Target, an eRF1 domain-containing protein from Mesangiospermae (possibly a single domain of it): MEIDQDSGKFFYGLNDTMNALEMGAIKILIIWEDLDMNRFVLKNSKTNGIVIKILNKEEEADKQNFEDLTNSADLEIQERMTLVEWLLDEYKKFGCSLEIVTDKSHEGSQFCEGFGGIGGILRYQLDVGLLDEDYSE

Starting binder, a nanobody (VHH): EVQLVESGGGQVETGGSLRLSCQASGSIDDILKMAWFRQRPGKEREFVATIGTISGIATYGSSVKGRFTISRDNAKSTVYLQMNSLKPEDTAVYYCYAVVLGGDSWGQGTQVTVSS

Backbone model:
Amino acid sequence: MEIDQDSGKFFYGLNDTMNALEMGAIKILIIWEDLDMNRFVLKNSKTNGIVIKILNKEEEADKQNFEDLTNSADLEIQERMTLVEWLLDEYKKFGCSLEIVTDKSHEGSQFCEGFGGIGGILRYQLDVGLLDEDYSE
Amino acid sequence: EVQLVESGGGQVETGGSLRLSCQASGSIDDILKMAWFRQRPGKEREFVATIGTISGIATYGSSVKGRFTISRDNAKSTVYLQMNSLKPEDTAVYYCYAVVLGGDSWGQGTQVTVSS
Repeated sequence: MEIDQDSGKFFYGLNDTMNALEMGAIKILIIWEDLDMNRFVLKNSKTNGIVIKILNKEEEADKQNFEDLTNSADLEIQERMTLVEWLLDEYKKFGCSLEIVTDKSHEGSQFCEGFGGIGGILRYQLDVGLLDEDYSE
Repeated sequence: EVQLVESGGGQVETGGSLRLSCQASGSIDDILKMAWFRQRPGKEREFVATIGTISGIATYGSSVKGRFTISRDNAKSTVYLQMNSLKPEDTAVYYCYAVVLGGDSWGQGTQVTVSS
């Protein structure tokens, strides 16, 4: 695990990682092979619109995550796959390299337990505040 | 290359609603995130809302949170901004914005005018 290199800023957590990925800001994406996250492509039964959610097993069991709370429409599952499998297929679109970590080594176990099994190294210090007013440096 | 075309702007009274649309064309598979910005008279362009094409996570500027909703329709390559409880301070040119790898793309803008 090359987390402490000076060329980029380390970060972790699902929301920060997905935001950075969608900004094209990740140099190295680091993921635990057994990360408990599924990506759902859902279809709103009333509007036919597509809704994407990333849920762990506990959140997946909460039926409210499969309803549109504004109109009580069911959200019908169109696709379901682990986030790891989806990112293995798609990571090149985001311009990053991908590092898969197991919890079989001491370093991997620390990443999975200490950092939640998802994170990365920023490509460069970008001003992400342009797309998120809560972010500041 | 990605081209963005906004529509749905217009004039509305305080408390009213408008729905903006942004249709993307071109290399739409290269889009990582879509957003709405606005430029109020005499002000710099400011963030309004964004939605991730991959995660589906939406984020809002503090001045519009709770009143505006961003959504998307993947089948039509379209992003929407539902604007409710409009105030005169929301009067602005609203721009669609897309993050693509290695760059960005802006729409031409659509005028929203909220009269008192």

The site centered on the target's helical residues Met18, Glu22, Met23, Trp86, Lys93 and Phe94, near strands bearing Arg39 and Ile50. The binder reached it through Leu32 and Lys33 in CDR1, Ile54 and Ser55 in CDR2, and Val99 and Leu101 in CDR3. Binder Phe37 and Tyr97 also met target Leu131.

Numbering is sequential along each chain, with no antibody scheme. Every swap was made in the binder, and each candidate was built on and compared with the working design, the best so far. All structures and binding effects were computed, and none was tested by experiment.

## Candidate 1: positions 54 and 55

Arginine went in place of Ile54 and glycine in place of Ser55. Ile54 had rested against target Glu22, Trp86 and Phe94, with backbone hydrogen bonds to Glu22 and Arg39. Ser55 had touched target Met18 and hydrogen-bonded to Glu22.

The candidate badly underperformed in silico and had no reliable pose. A charge beside the aromatic rings, a looser loop or both may have been responsible.

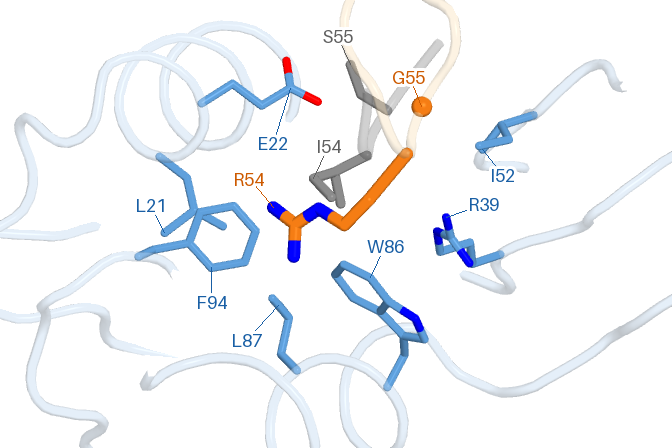
Arginine in place of Ile54 and glycine in place of Ser55, overlaid on the earlier pose near target Glu22, Trp86 and Phe94, with old side chains gray, new orange and target residues blue. In every panel, a dashed line is a polar contact in that particular model; some don't hold up in repeat predictions, and the text doesn't count them.

## Candidate 2: positions 35 and 54

This candidate had methionine in place of Ala35, a CDR1 residue that grazed target Leu131, and valine in place of Ile54, beside target Trp86 and Phe94.

The predicted effect was strongly negative, and the binder's placement was uncertain. Methionine may have crowded its neighbors, or valine may have covered the rings less fully.

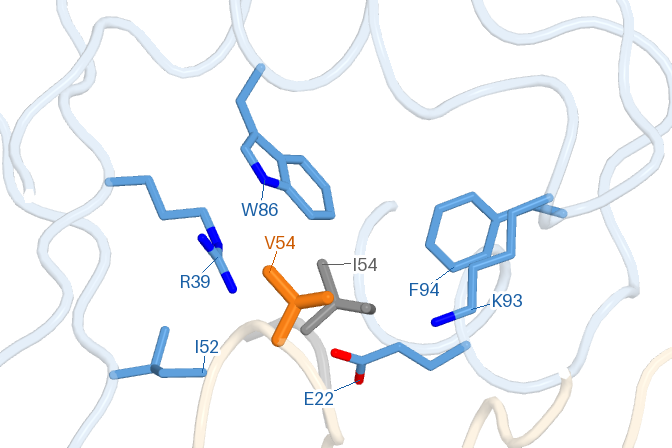
Valine in place of Ile54, overlaid on the earlier pose near target Glu22, Trp86 and Phe94.

## Candidate 3: positions 52 and 97

Alanine went in place of Gly52, which brushed target Glu22 from CDR2, and histidine in place of Tyr97, which lay against target Leu131.

The pair was predicted to destabilize the complex. Without a dependable pose, strain in CDR2 and a poorer nonpolar contact both remained possible causes.

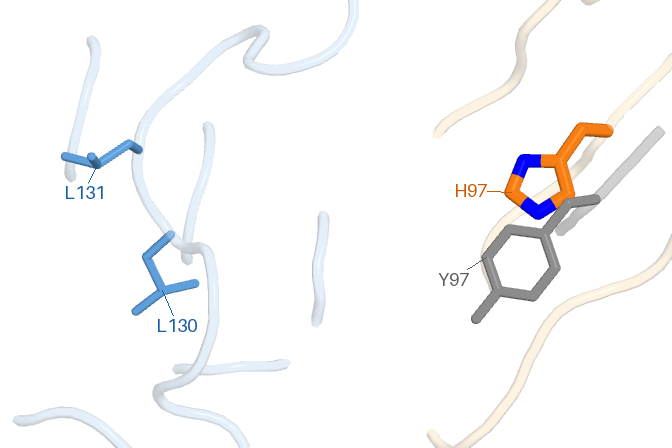
Histidine in place of Tyr97, with target Leu130 and Leu131.

## Candidate 4: positions 59 and 101

The swaps were leucine in place of Thr59, a CDR2 residue without lasting target contact, and phenylalanine in place of Leu101, which touched target Phe94 and Gly95.

In silico, the candidate underperformed by a wide margin and gave no trustworthy pose. The ring may have been too bulky, though neither swap was isolated.

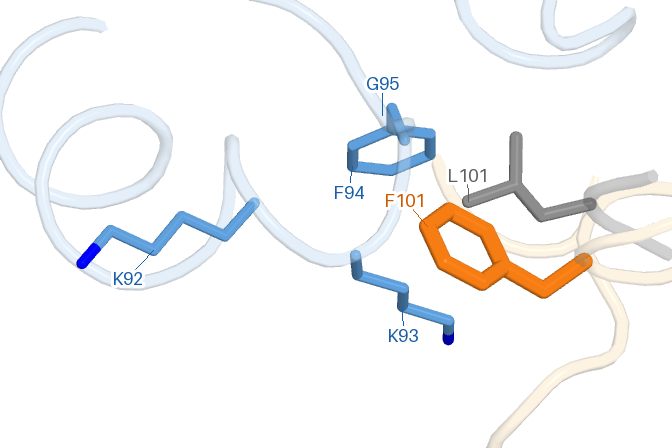
Phenylalanine in place of Leu101, overlaid on the earlier pose near target Phe94 and Gly95.

## Candidate 5: positions 55 and 104

Threonine went in place of Ser55, the partner of target Met18 and Glu22, and glutamate in place of Asp104, a CDR3 residue with no consistent contact.

The predicted effect was strongly positive, and both swaps entered the working design. In a shifted pose, Thr55 hydrogen-bonded to target Glu22, nestled against Glu22, Trp86 and Phe94, and made a backbone hydrogen bond with Arg39. Binder Lys33 gained a salt bridge to target Glu22, and binder Ile57 reached target Ile54. The binder's own Ile54 traded target Glu22 for Lys93, while its framework Asn74 left target Ile50.

Threonine keeps serine's hydroxyl and adds a methyl, which plausibly suited an acid flanked by aromatic rings. Glu104 found no steady partner, but an indirect contribution could not be excluded.

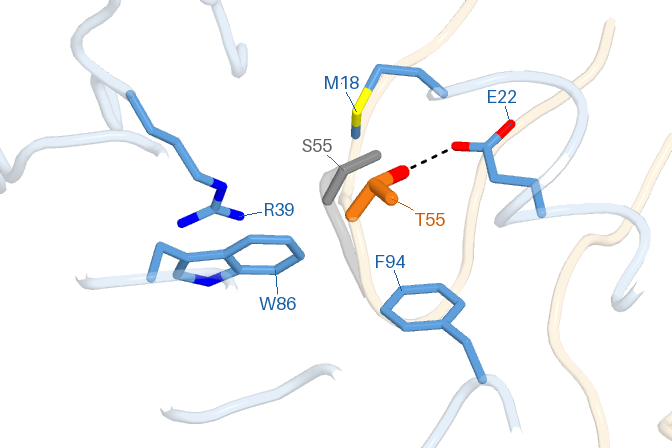
Threonine in place of Ser55, with the old binder overlaid on the new pose near target Glu22, Arg39, Trp86 and Phe94.

## Candidate 6: position 58

Isoleucine went in place of Ala58, a CDR2 residue with no regular hold on the target.

The swap was predicted to stabilize the complex and was carried forward. Ile58 only skimmed target Ile50, and binder Ile57 lost target Ile54, so contacts did not explain the gain. The branched side chain may have steadied CDR2.

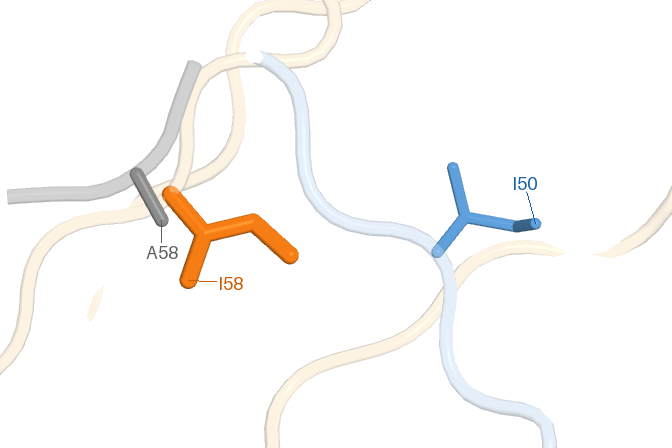
Isoleucine in place of Ala58, with target Ile50.

## Candidate 7: position 32

Arginine went in place of Leu32, which sat against target Glu22 and Phe94.

This candidate greatly underperformed in silico. Arg32 kept target Phe94 and hydrogen-bonded to the Lys93 backbone, while binder Lys33 gained target Asn19 and Met23. However, binder Ile54 lost target Lys93, binder Leu101 lost target Gly95, and binder Ile57 moved from target Ile52 to Ile54. The new hydrogen bonds apparently could not repay the disturbed packing.

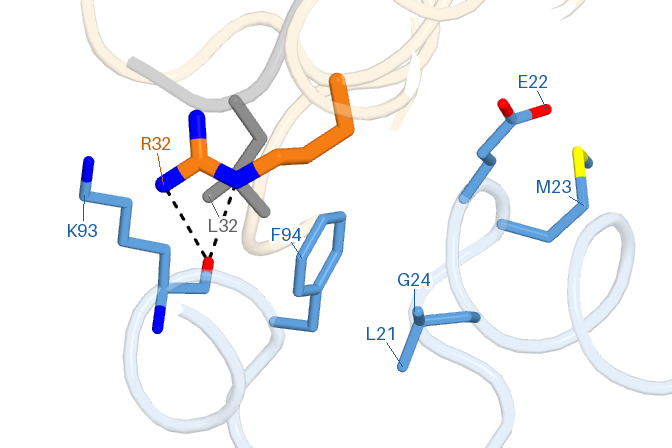
Arginine in place of Leu32, with target Glu22, Lys93 and Phe94.

## Candidate 8: position 99

The swap was leucine in place of Val99, which leaned on target Met23.

Its predicted effect was negative. Leu99 still met that methionine, leaving the loss unexplained by contacts. The shorter valine may simply have fitted better.

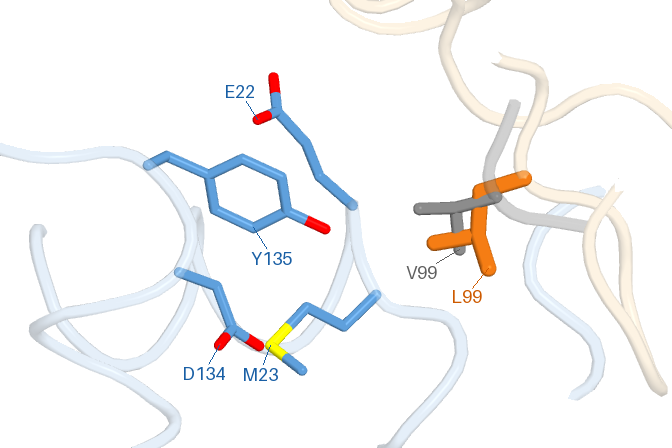
Leucine in place of Val99, with target Met23, Asp134 and Tyr135.

## Candidate 9: position 55

Serine returned in place of Thr55, which engaged target Glu22, Arg39, Trp86 and Phe94.

The reversal was predicted to destabilize the complex. The pose shifted, leaving Ser55 against target Met18 with a backbone hydrogen bond to Glu22. Because binder Glu104 stayed, this isolated a benefit of threonine, probably from its methyl meeting the rings.

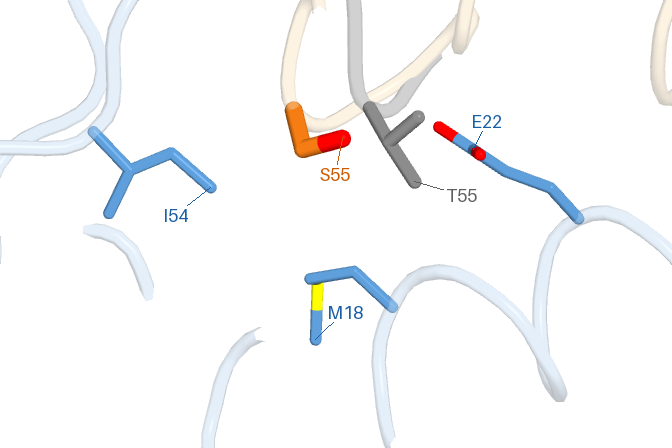
Serine in place of Thr55, with the old binder overlaid on the new pose near target Met18, Glu22 and Ile54.

## Candidate 10: position 32

Phenylalanine went in place of Leu32, the neighbor of target Glu22 and Phe94.

A large negative effect was predicted. Phe32 kept both contacts and added target Gly24, but binder Leu101 lost target Gly95. As with arginine, a larger residue here seemed to unsettle nearby packing.

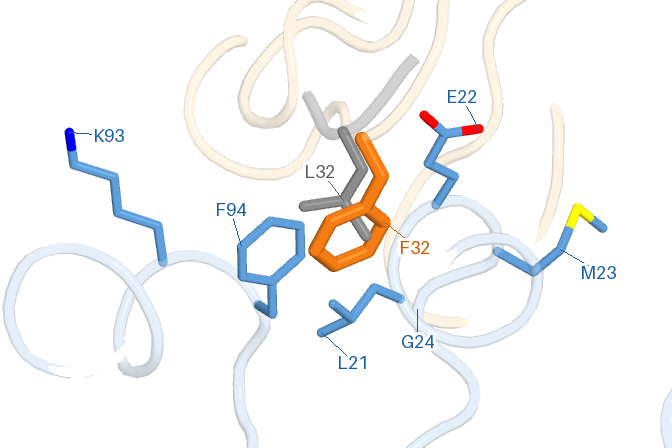
Phenylalanine in place of Leu32, with target Glu22, Gly24 and Phe94.

## Candidate 11: positions 52 and 99

This candidate combined serine in place of Gly52, which lightly touched target Glu22, with threonine in place of Val99, which contacted target Met23.

It underperformed severely in silico, and no credible pose emerged. Position 52 may have lacked room for a side chain, or threonine's hydroxyl may have suited the nonpolar methionine poorly.

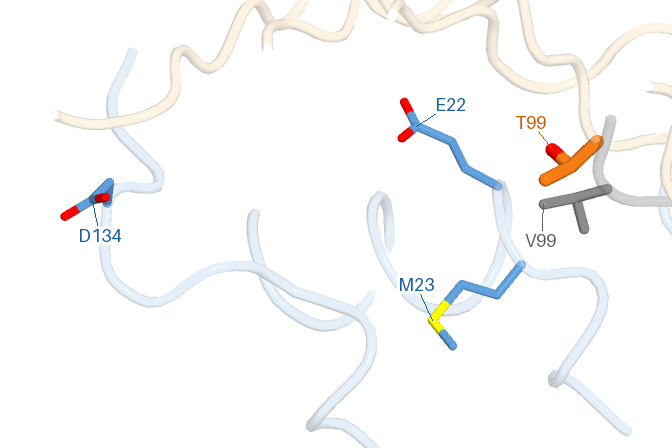
Threonine in place of Val99, with target Glu22, Met23 and Asp134.

## Candidate 12: positions 32 and 33

Phenylalanine went in place of Leu32 and arginine in place of Lys33. Both old residues had touched target Glu22, and the leucine also met Phe94.

Together they were predicted to destabilize the complex greatly, and the pose was unresolved. Phenylalanine had already been costly alone, so arginine's own effect remained unknown.

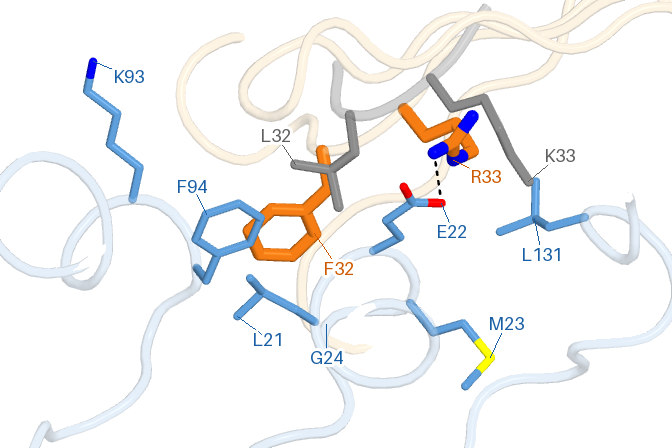
Phenylalanine in place of Leu32 and arginine in place of Lys33, with target Glu22, Met23 and Phe94.

## Candidate 13: positions 54 and 58

The swaps were proline in place of Ile54, which spanned target Trp86, Lys93 and Phe94, and leucine in place of Ile58, which grazed target Ile50.

The candidate underperformed in silico. Pro54 retained only target Phe94, Leu58 still grazed target Ile50, and binder Leu101 lost target Gly95. Reduced coverage of the helix was a likely cause, though Leu58 may have contributed.

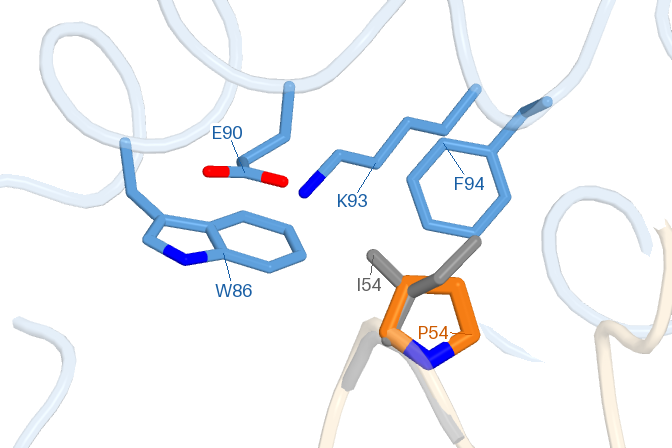
Proline in place of Ile54, with target Trp86, Lys93 and Phe94.

## Candidate 14: position 57

Glutamate went in place of Ile57, a CDR2 residue resting on target Ile52.

The predicted effect was negative. Glu57 lay close to target Glu22, and binder Thr55 lost target Trp86. The swap probably exchanged a useful nonpolar contact for repulsion between two acids.

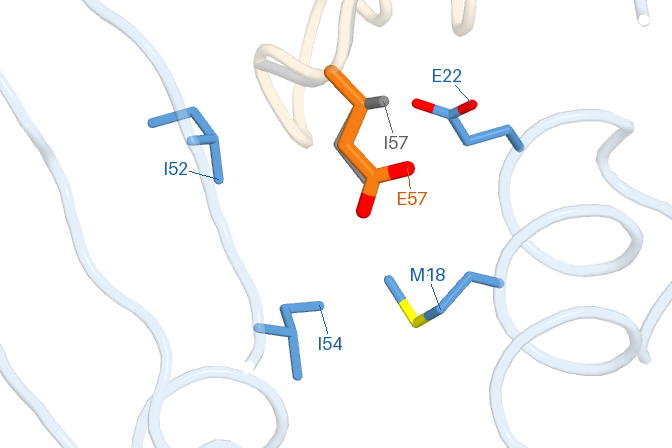
Glutamate in place of Ile57, with target Glu22, Ile52 and Ile54.

## Candidate 15: positions 56 and 100

Tryptophan went in place of Gly56, which brushed target Arg39 and Ile52 from CDR2, and alanine in place of Val100, a CDR3 residue without persistent contact.

This candidate outperformed the working design in silico, and both swaps were kept. Trp56 lay across target Val41 and Ile52, while Ala100 remained unengaged. Binder Lys33 gained a salt bridge to target Glu133, and binder Leu101 lost target Gly95, so that contact appeared dispensable. The indole plausibly covered nonpolar strand surface that glycine could not, although the swaps were not separated.

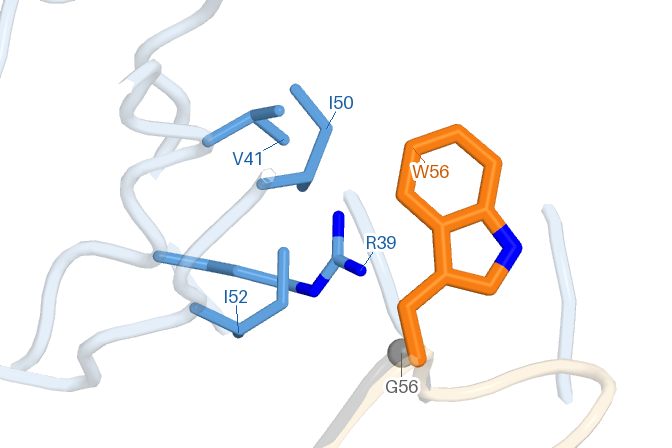
Tryptophan in place of Gly56, with target Arg39, Val41 and Ile52.

## Candidate 16: position 50

Tyrosine went in place of Thr50, a CDR2 residue with no sustained target contact.

The swap was predicted to destabilize the complex sharply. No reliable pose was available to explain why, but the large ring may have displaced the binding loops.

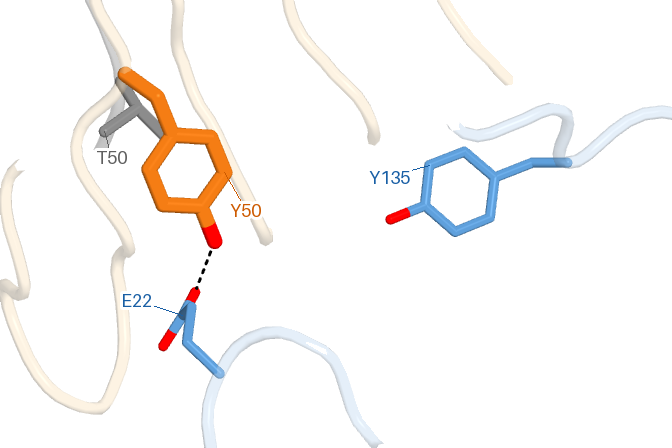
Tyrosine in place of Thr50, with target Glu22 and Tyr135.

## Candidate 17: positions 32 and 54

Methionine went in place of Leu32, which touched target Glu22 and Phe94, and valine in place of Ile54, which touched target Trp86, Lys93 and Phe94.

The pair underperformed in silico. Val54 kept those partners, Met32 exchanged target Glu22 for Gly24, and binder Lys33 lost its salt bridge to target Glu133. A displaced CDR1 or thinner packing by valine could have accounted for the decline.

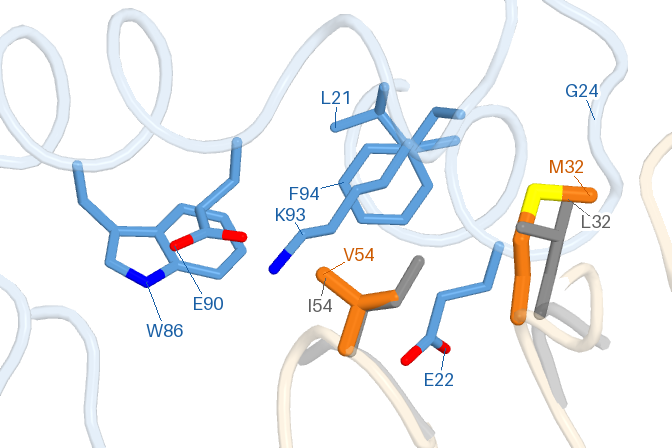
Methionine in place of Leu32 and valine in place of Ile54, with target Glu22, Gly24, Trp86 and Phe94.

## The resulting design

The best design overall was candidate 15: EVQLVESGGGQVETGGSLRLSCQASGSIDDILKMAWFRQRPGKEREFVATIGTITWIITYGSSVKGRFTISRDNAKSTVYLQMNSLKPEDTAVYYCYAVALGGESWGQGTQVTVSS

It carried Thr55, Trp56, Ile58, Ala100 and Glu104. It far outperformed the starting nanobody in silico, and its interface was modeled with confidence.

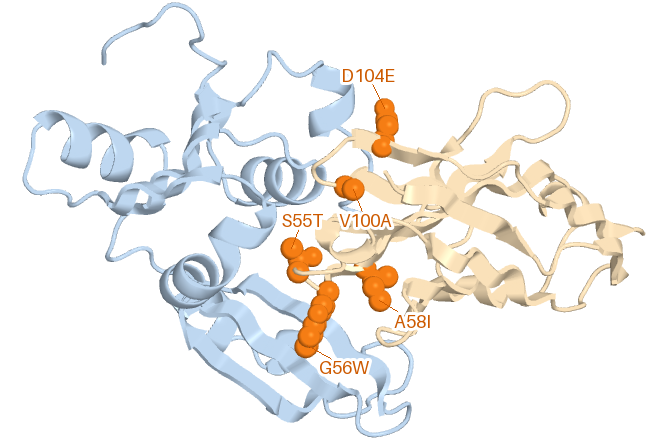
The whole final complex, with the target pale blue, the binder pale orange and side chains that differ from the start as orange spheres.

## What this target wants

The predictions favored a largely nonpolar CDR2 with a well-placed hydroxyl. Binder Ile54 covered target Trp86, Lys93 and Phe94, while Thr55 combined contact with those rings and hydrogen bonds to target Glu22 and Arg39. A large aromatic at binder position 56 and an aliphatic residue at 57 matched the target strands around Val41 and Ile52. Isoleucine was preferred to alanine at 58 despite little direct contact.

Around that core, the models favored the binder's existing side chains: Leu32 against target Glu22 and Phe94, positively charged Lys33 near target Glu22 and Glu133, compact Val99 on target Met23, and Leu101 on target Phe94.

Single swaps argued against arginine or phenylalanine at binder position 32, tyrosine at 50, serine at 55, an acid at 57 and leucine at 99. Replacing binder Gly52, Ile54 or Leu101 was also disfavored, though only in paired swaps, so those predictions called for more caution.